Biochemist: A loop methionine stands out beside the helices of this site on Limosilactobacillus prophage Lp3 protein 19, a head-to-tail joining protein. The binder is a nanobody, numbered sequentially along its chain.

The target sequence: MEDSNLPEISVDTIKDALRIDGNDDDTLIKGYIDTAKEYVANAVIDGPASEPLTSSRKYRLAVIILVQFWYSNRATDMKQTPYQVRSLIQQLRGKFWQ

The starting nanobody: EVQLLESGGGLVQPGGSLRLSCAASGFTFSDYGMSWVRQAPGKGPEWVSGIISSGAYTYYARSVKGRFTISRDNSKNTLYLQMNSLRAEDTAVYYCARGLMGPGDPEGLGGGRYRGQGTLVTVSS

This is the structural model for those sequences.
């Protein structure tokens, strides 16, 4: 069983990863998830988030890292996209850019 | 073909306001996030603001946060930038660009392939 069982990226997924208790930031986290999905898809395929890109483990990882980054830095000014996300985007372009 | 046409630039005094518009055609506007990017004379491009395809979430560069508001009307295929409390350092050509971007990314990683001709904003006493 390879790659086909990735869970949906949800507010709870992000909260577990960041060890967030409570629900005060749920709307903010949902916004970061939706934005990150579009950000990475635009960067990789110059288009909306769609299969087969969205089933990729690298896509999921890029989205999760980006959401964690934005959330962790939400109290400061917006910062440049992390190297790990930029690297994943370049790798994904190699597979999905057509 | 993708076309983006900015308008609404002009001369304004410090503290003043302007509203920029960007008319989009040649693609399904509601499927794409959008950004504003600006370029001051003699400088490289600077990402200003972005908005997701639905319009539900927006984000801003530090230099404009609290003064500028990005919005979109998907029924009119139009992107907007409301600029308030303008300062001399806001003087630039402003470009509408397809795609979400961020600080350090204005022509790079995820966007900027499609942008308009720009509209000049001059903030001077």
């Amino acid at each position: 069983m390879e790659d086909s069982n990735l869970p949906e990226i949800s507010v709870d997924t992000i909260k577990d990863a960041l060890r967030i208790d409570g629900n005060d930031d749920d709307t903010l986290i949902k916004g970061y998830i939706d934005t990150a999905k579009e950000y990475v898809a635009n960067a990789v395929i110059d288009g909306p988030a769609s299969e087969p890109l969205t089933s990729s483990r690298k896509y999921r990882l890029a989205v999760i890292i980006l959401v964690q980054f934005w959330y962790s830095n939400r109290a400061t000014d917006m910062k440049q996209t992390p190297y790990q996300v930029r690297s994943l985007i370049q790798q994904l372009r190699g597979k999905f850019w057509q | 073909e993708v076309q983006l046409l900015e308008s609404g630039g002009g001369l304004v005094q410090p503290g003043g306001s302007l509203r920029l518009s960007c008319a989009a055609s040649g693609f399904t506007f509601s499927d794409y996030g959008m950004s504003w990017v600006r370029q001051a004379p003699g400088k490289g491009p600077e990402w200003v603001s972005g908005i997701i395809s639905s319009g539900a979430y927006t984000y801003y560069a530090r230099s404009v946060k609290g003064r500028f508001t990005i919005s979109r009307d998907n029924s009119k295929n139009t992107l907007y930038l409301q600029m308030n409390s303008l300062r001399a350092e806001d003087t630039a050509v402003y470009y509408c660009a397809r795609g979400l971007m961020g600080p350090g990314d204005p022509e790079g990683l995820g966007g900027g392939r499609y942008r308009g001709q720009g509209t000049l904003v001059t903030v001077s006493s």

Structural biologist: That methionine, target M78, meets the binder's framework, CDR2 and CDR3. Every structure and outcome here is a computed estimate, not a measurement. Each variant is built on and compared with the reference, the best design so far.

Biochemist: Where does the variant with D31->K in CDR1 and I52->T in CDR2 land?

Structural biologist: On par in the prediction, so the reference stays. Lysine rests against target P48 as aspartate does, and the smaller threonine still reaches target T35 and E38.

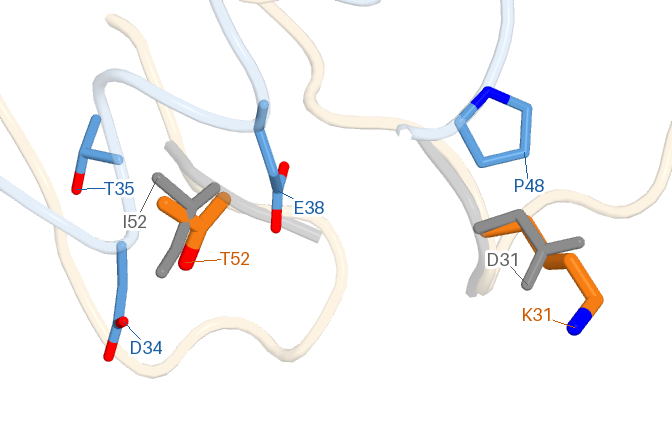
D31->K and I52->T, with old side chains gray, new ones orange, and target D34, T35, E38 and P48 blue. In every panel, a dashed line is a polar contact in that particular model; the discussion ignores those that don't recur across predictions.

Biochemist: Is binding lost with D31->R?

Structural biologist: No, predicted binding is preserved, and the reference is unchanged. Arginine also lies against target P48, suggesting that charge matters little here.

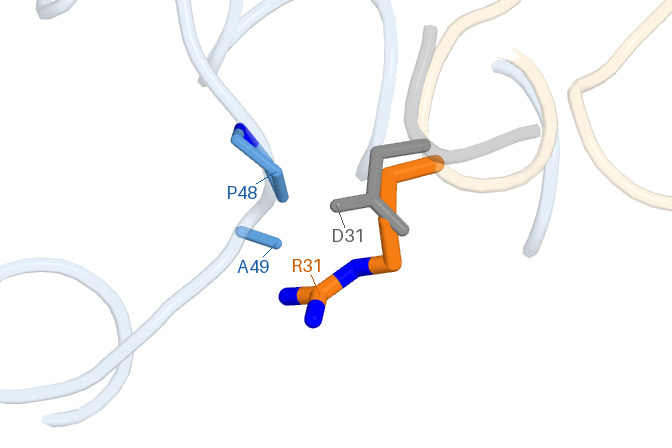
D31->R beside target P48 and A49.

Biochemist: Are Y59->S in CDR2 and G99->H in CDR3 deleterious?

Structural biologist: Yes, severely so in the model, with no reliable pose. Serine removes a ring lying on target T35 and M78, while histidine adds bulk where glycine grazes target N42. Either could be responsible.

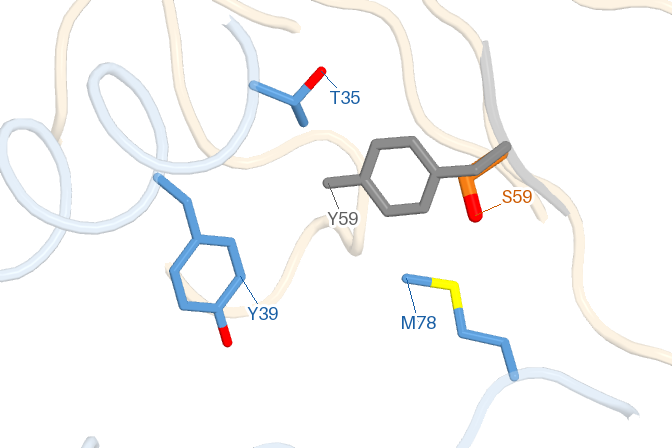
Y59->S laid onto the reference pose, with target T35, Y39 and M78.

Biochemist: Do the CDR3 mutations L100->F, D105->N and G110->L make the binder stick better?

Structural biologist: No, expected binding stays roughly level, so none is kept. F100 retains target T35 and Y39 but leaves E38. N105 preserves the hydrogen bond to target Y39 and adds one to T81, while L110 finds no lasting partner.

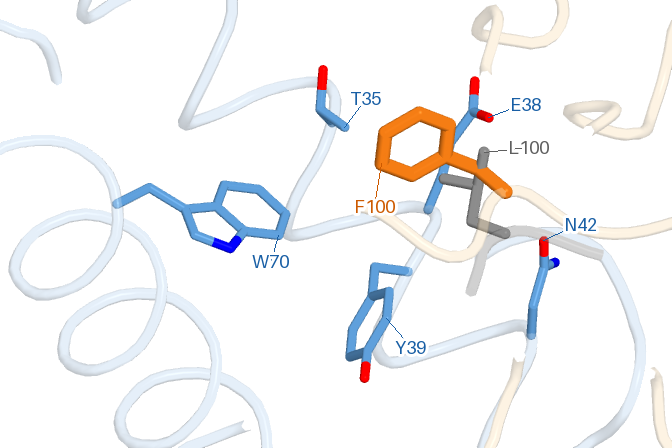
L100->F among target T35, E38, Y39, N42 and W70.

Biochemist: Where does Y32->H with I52->P land?

Structural biologist: Below the reference, as modelled. Binder Y32 lies against target D46 and G47 and hydrogen-bonds to the D46 backbone, whereas the shorter histidine only brushes that loop. Proline likewise only skims target T35 and E38, so both mutations may loosen the fit.

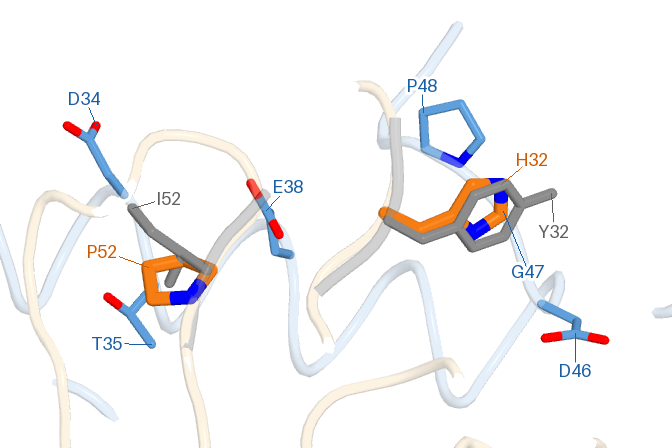
Y32->H and I52->P with target T35, E38, D46 and G47.

Biochemist: Is binding lost with R98->K and G104->D in CDR3?

Structural biologist: Yes, predicted binding declines sharply, and the pose is uncertain. Lysine may not reproduce arginine's salt bridge to target D46, or aspartate may fit poorly where glycine passes target Q80.

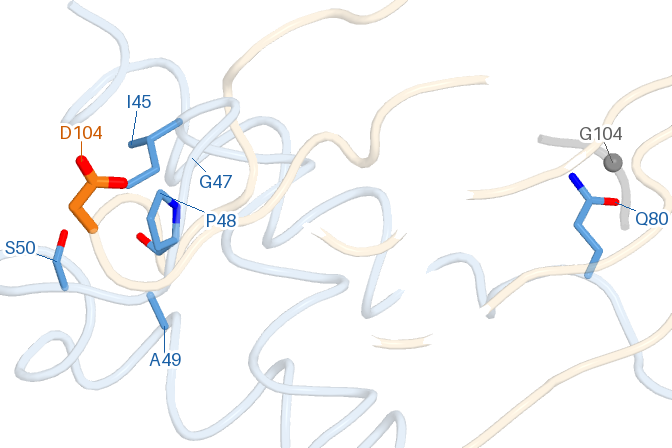
G104->D laid onto the reference pose, with target G47, P48 and Q80.

Biochemist: Is D31->F with I52->T deleterious?

Structural biologist: No, it is predicted to be advantageous and becomes the reference. The pose shifts: F31 sits on target P48, the backbones of binder F31 and G33 hydrogen-bond to target N42 and E38 respectively, and T52 keeps only target T35. The same threonine gives no gain alongside K31, so phenylalanine probably helps here, perhaps because aromatic rings stack well on proline.

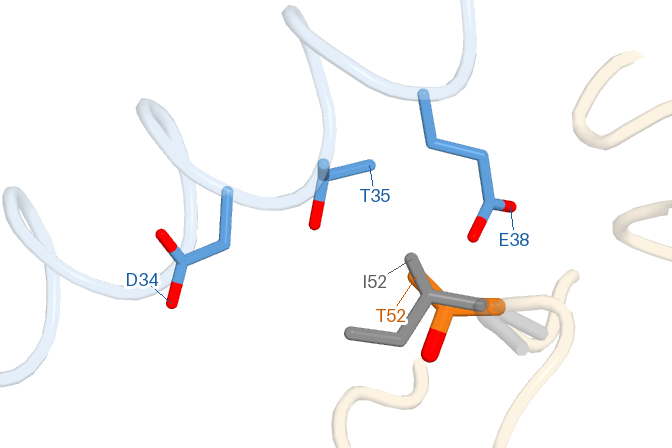
I52->T beside target D34, T35 and E38.

Biochemist: Do Y57->F in CDR2, with P106->D and E107->S in CDR3, improve binding?

Structural biologist: No, computed binding is worse. Without its hydroxyl, residue 57 loses the hydrogen bond to target D34 and moves onto target Y32 and T35 as the pose shifts. D106 gives up proline's contact with target R86, and S107 holds nothing steadily.

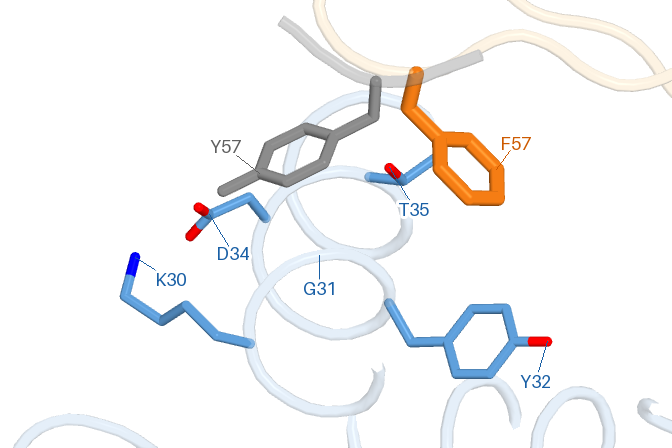
Y57->F with target G31, Y32, D34 and T35.

Biochemist: Where does Y57->K alone land?

Structural biologist: Far below the reference in the prediction, without a dependable pose. Tyrosine lies against target G31 and hydrogen-bonds to D34. Lysine could in principle pair with that aspartate, but presumably cannot replace a flat ring over a helical glycine.

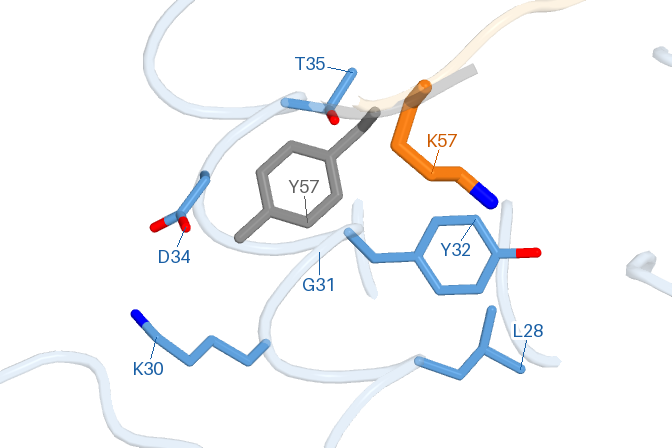
Y57->K near target K30, G31 and D34.

Biochemist: Is binding lost with G102->F in CDR3?

Structural biologist: No, the model shows a gain, and this becomes the reference. Glycine has no stable contact, whereas phenylalanine nestles against target Y39, W70 and M78. Covering that hydrophobic patch probably explains the benefit of this single mutation.

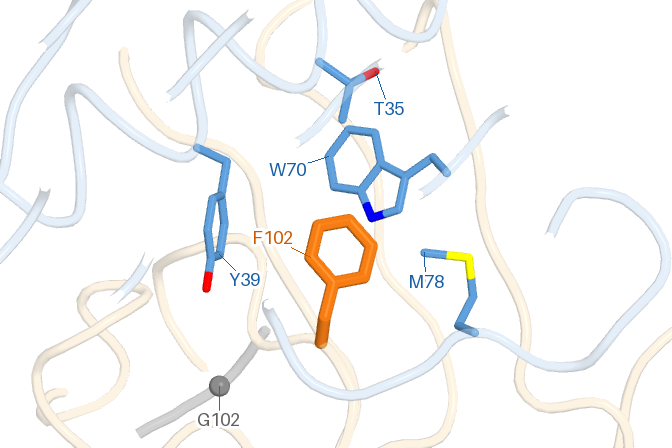
G102->F, with the old binder laid onto the new pose, among target T35, Y39, W70 and M78.

Biochemist: Is the reversal F31->D deleterious?

Structural biologist: No, it is predicted to be neutral, and F31 stays. Both residues touch target P48, so whatever the ring offers earlier seems dispensable in this background.

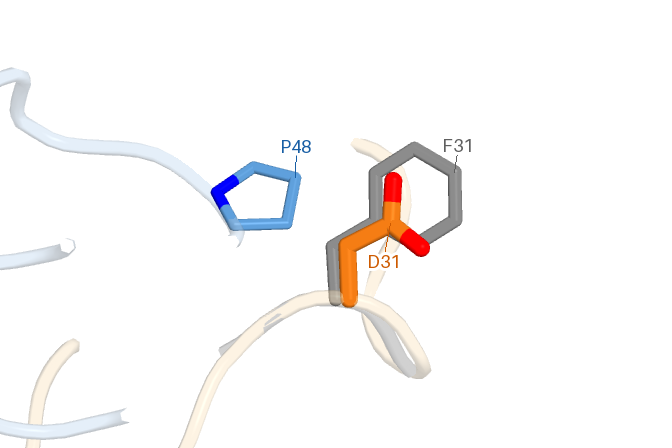
F31->D against target P48.

Biochemist: Do Y32->R and Y59->L make the binder hold more tightly?

Structural biologist: No, modelled binding is far worse. Arginine gains a salt bridge to target D46 and a hydrogen bond to N42, but loses tyrosine's hold on the D46 backbone and G47. Leucine touches target M78 and forfeits the packing and hydrogen bond at T35. The new contacts apparently cannot replace the two tyrosines.

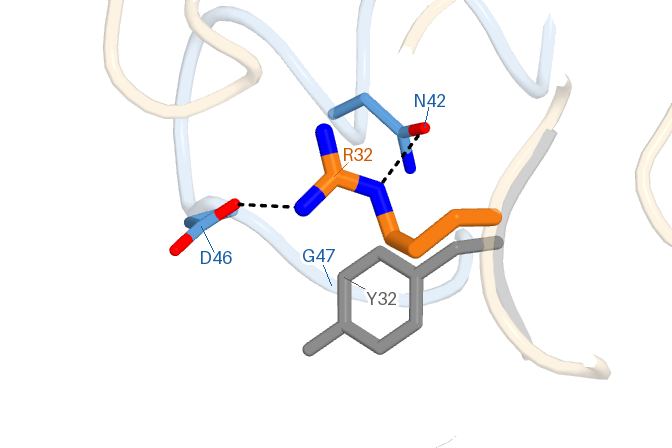
Y32->R with target N42, D46 and G47.

Biochemist: Where does the CDR3 variant with P103->Y, G108->Y and Y114->V fall?

Structural biologist: Far below the reference, as computed, with no trustworthy pose. In the reference, P103 rests on target M78, the G108 backbone bonds to target R93, and Y114 grazes target D46. Two new rings may crowd or reshape the loop, but no single cause is isolated.

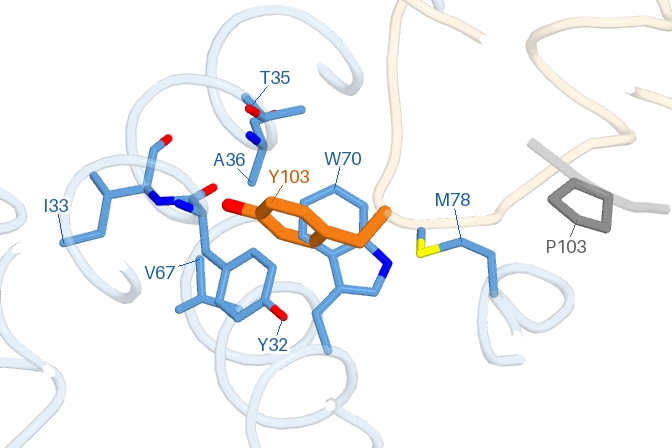
P103->Y laid onto the reference pose, near target T35, W70 and M78.

Biochemist: Is binding lost with Y32->W, Y59->F and, in CDR3, G111->L?

Structural biologist: Yes, it is expected to decline. W32 still bonds to target D46 but leaves G47, and F59 cannot hydrogen-bond to target T35. L111 gains target Y39, N42 and A43, yet binder L100 loses target E38 and Y39, so the leucines may compete for space.

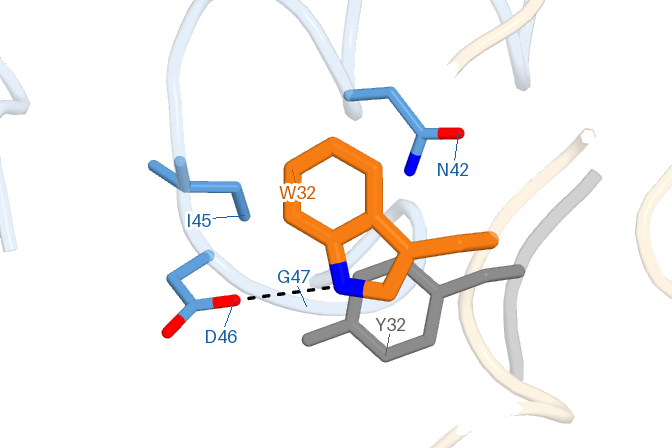
Y32->W beside target N42, D46 and G47.

Biochemist: Are Y32->Q and R98->N deleterious?

Structural biologist: Yes, the prediction is unfavorable. Glutamine hydrogen-bonds to target D46 but lacks the ring's packing, and the short, neutral asparagine loses the salt bridge to that aspartate. Both plausibly weaken the grip on this loop.

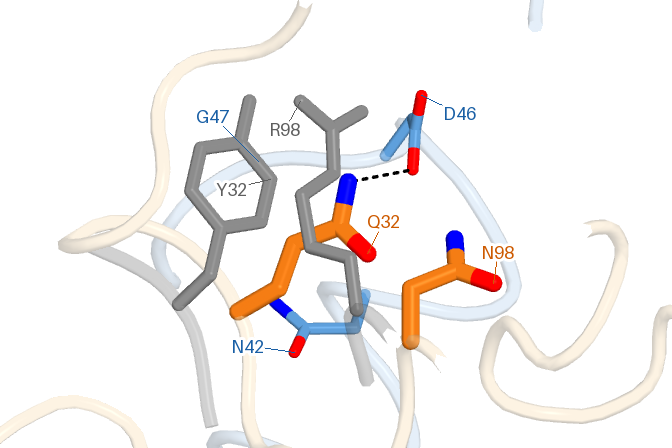
Y32->Q and R98->N with target N42, D46 and G47.

Biochemist: Does D105->N alone make the binder stick better?

Structural biologist: No, predicted binding worsens. Aspartate hydrogen-bonds to target Y39 and T81, and asparagine here holds neither. N105 does make both bonds in the earlier variant with F100 and L110, so its effect seems to depend on the surrounding loop.

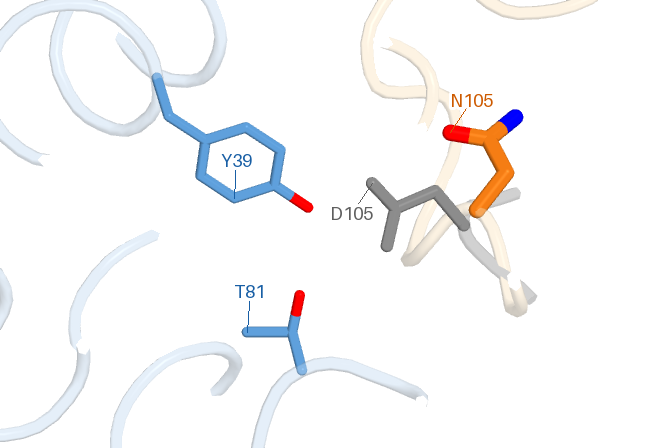
D105->N near target Y39 and T81.

Biochemist: Where does T52->I land, together with M101->L and P106->F in CDR3?

Structural biologist: Above the reference in the model, so all three are kept. Isoleucine touches target T35 as threonine does, and residues 101 and 106 have no persistent target contact before or after. The contacts do not explain this gain.

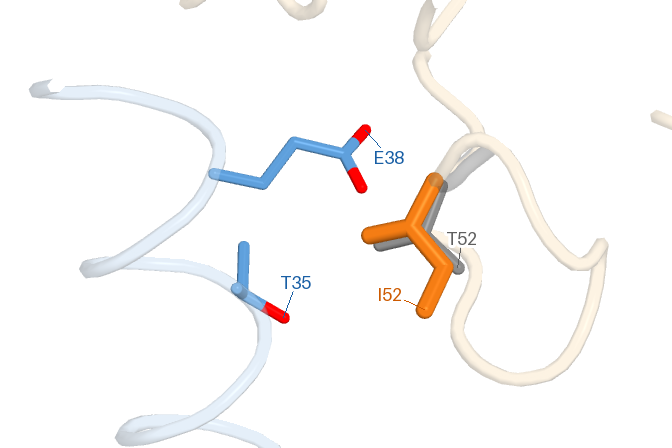
T52->I beside target T35 and E38.

Biochemist: Which design is best overall, and what does this target want?

Structural biologist: That variant, which carries D31->F, M101->L, G102->F and P106->F, is predicted to bind far better than the start, with a confidently modelled interface.

Its sequence: EVQLLESGGGLVQPGGSLRLSCAASGFTFSFYGMSWVRQAPGKGPEWVSGIISSGAYTYYARSVKGRFTISRDNSKNTLYLQMNSLRAEDTAVYYCARGLLFPGDFEGLGGGRYRGQGTLVTVSS

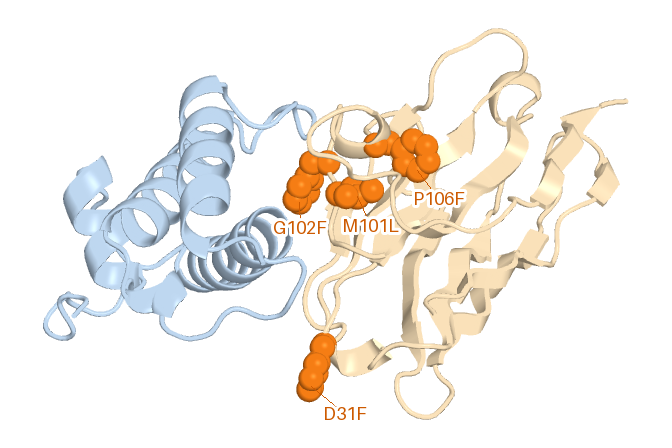
The final complex, with the target pale blue, the binder pale orange and side chains that differ from the start as orange spheres.

Structural biologist: The predictions favor an aromatic ring at binder position 102, against target Y39, W70 and M78. They also favor three binder tyrosines that both pack and hydrogen-bond: Y32 at target D46 and G47, Y57 at target G31 and D34, and Y59 at target T35. Around these, they support keeping binder R98 paired with target D46, and binder D105 bonded to target Y39. Single mutations support the choices at 57, 102 and 105, while the evidence for 32, 59 and 98 comes from combinations.

Binder position 31 tolerates either charge or a ring. The predictions argue against replacing the three tyrosines, even with other aromatics, and for caution with added bulk at binder positions 99, 103, 104, 108 and 111, although none of those five is changed alone.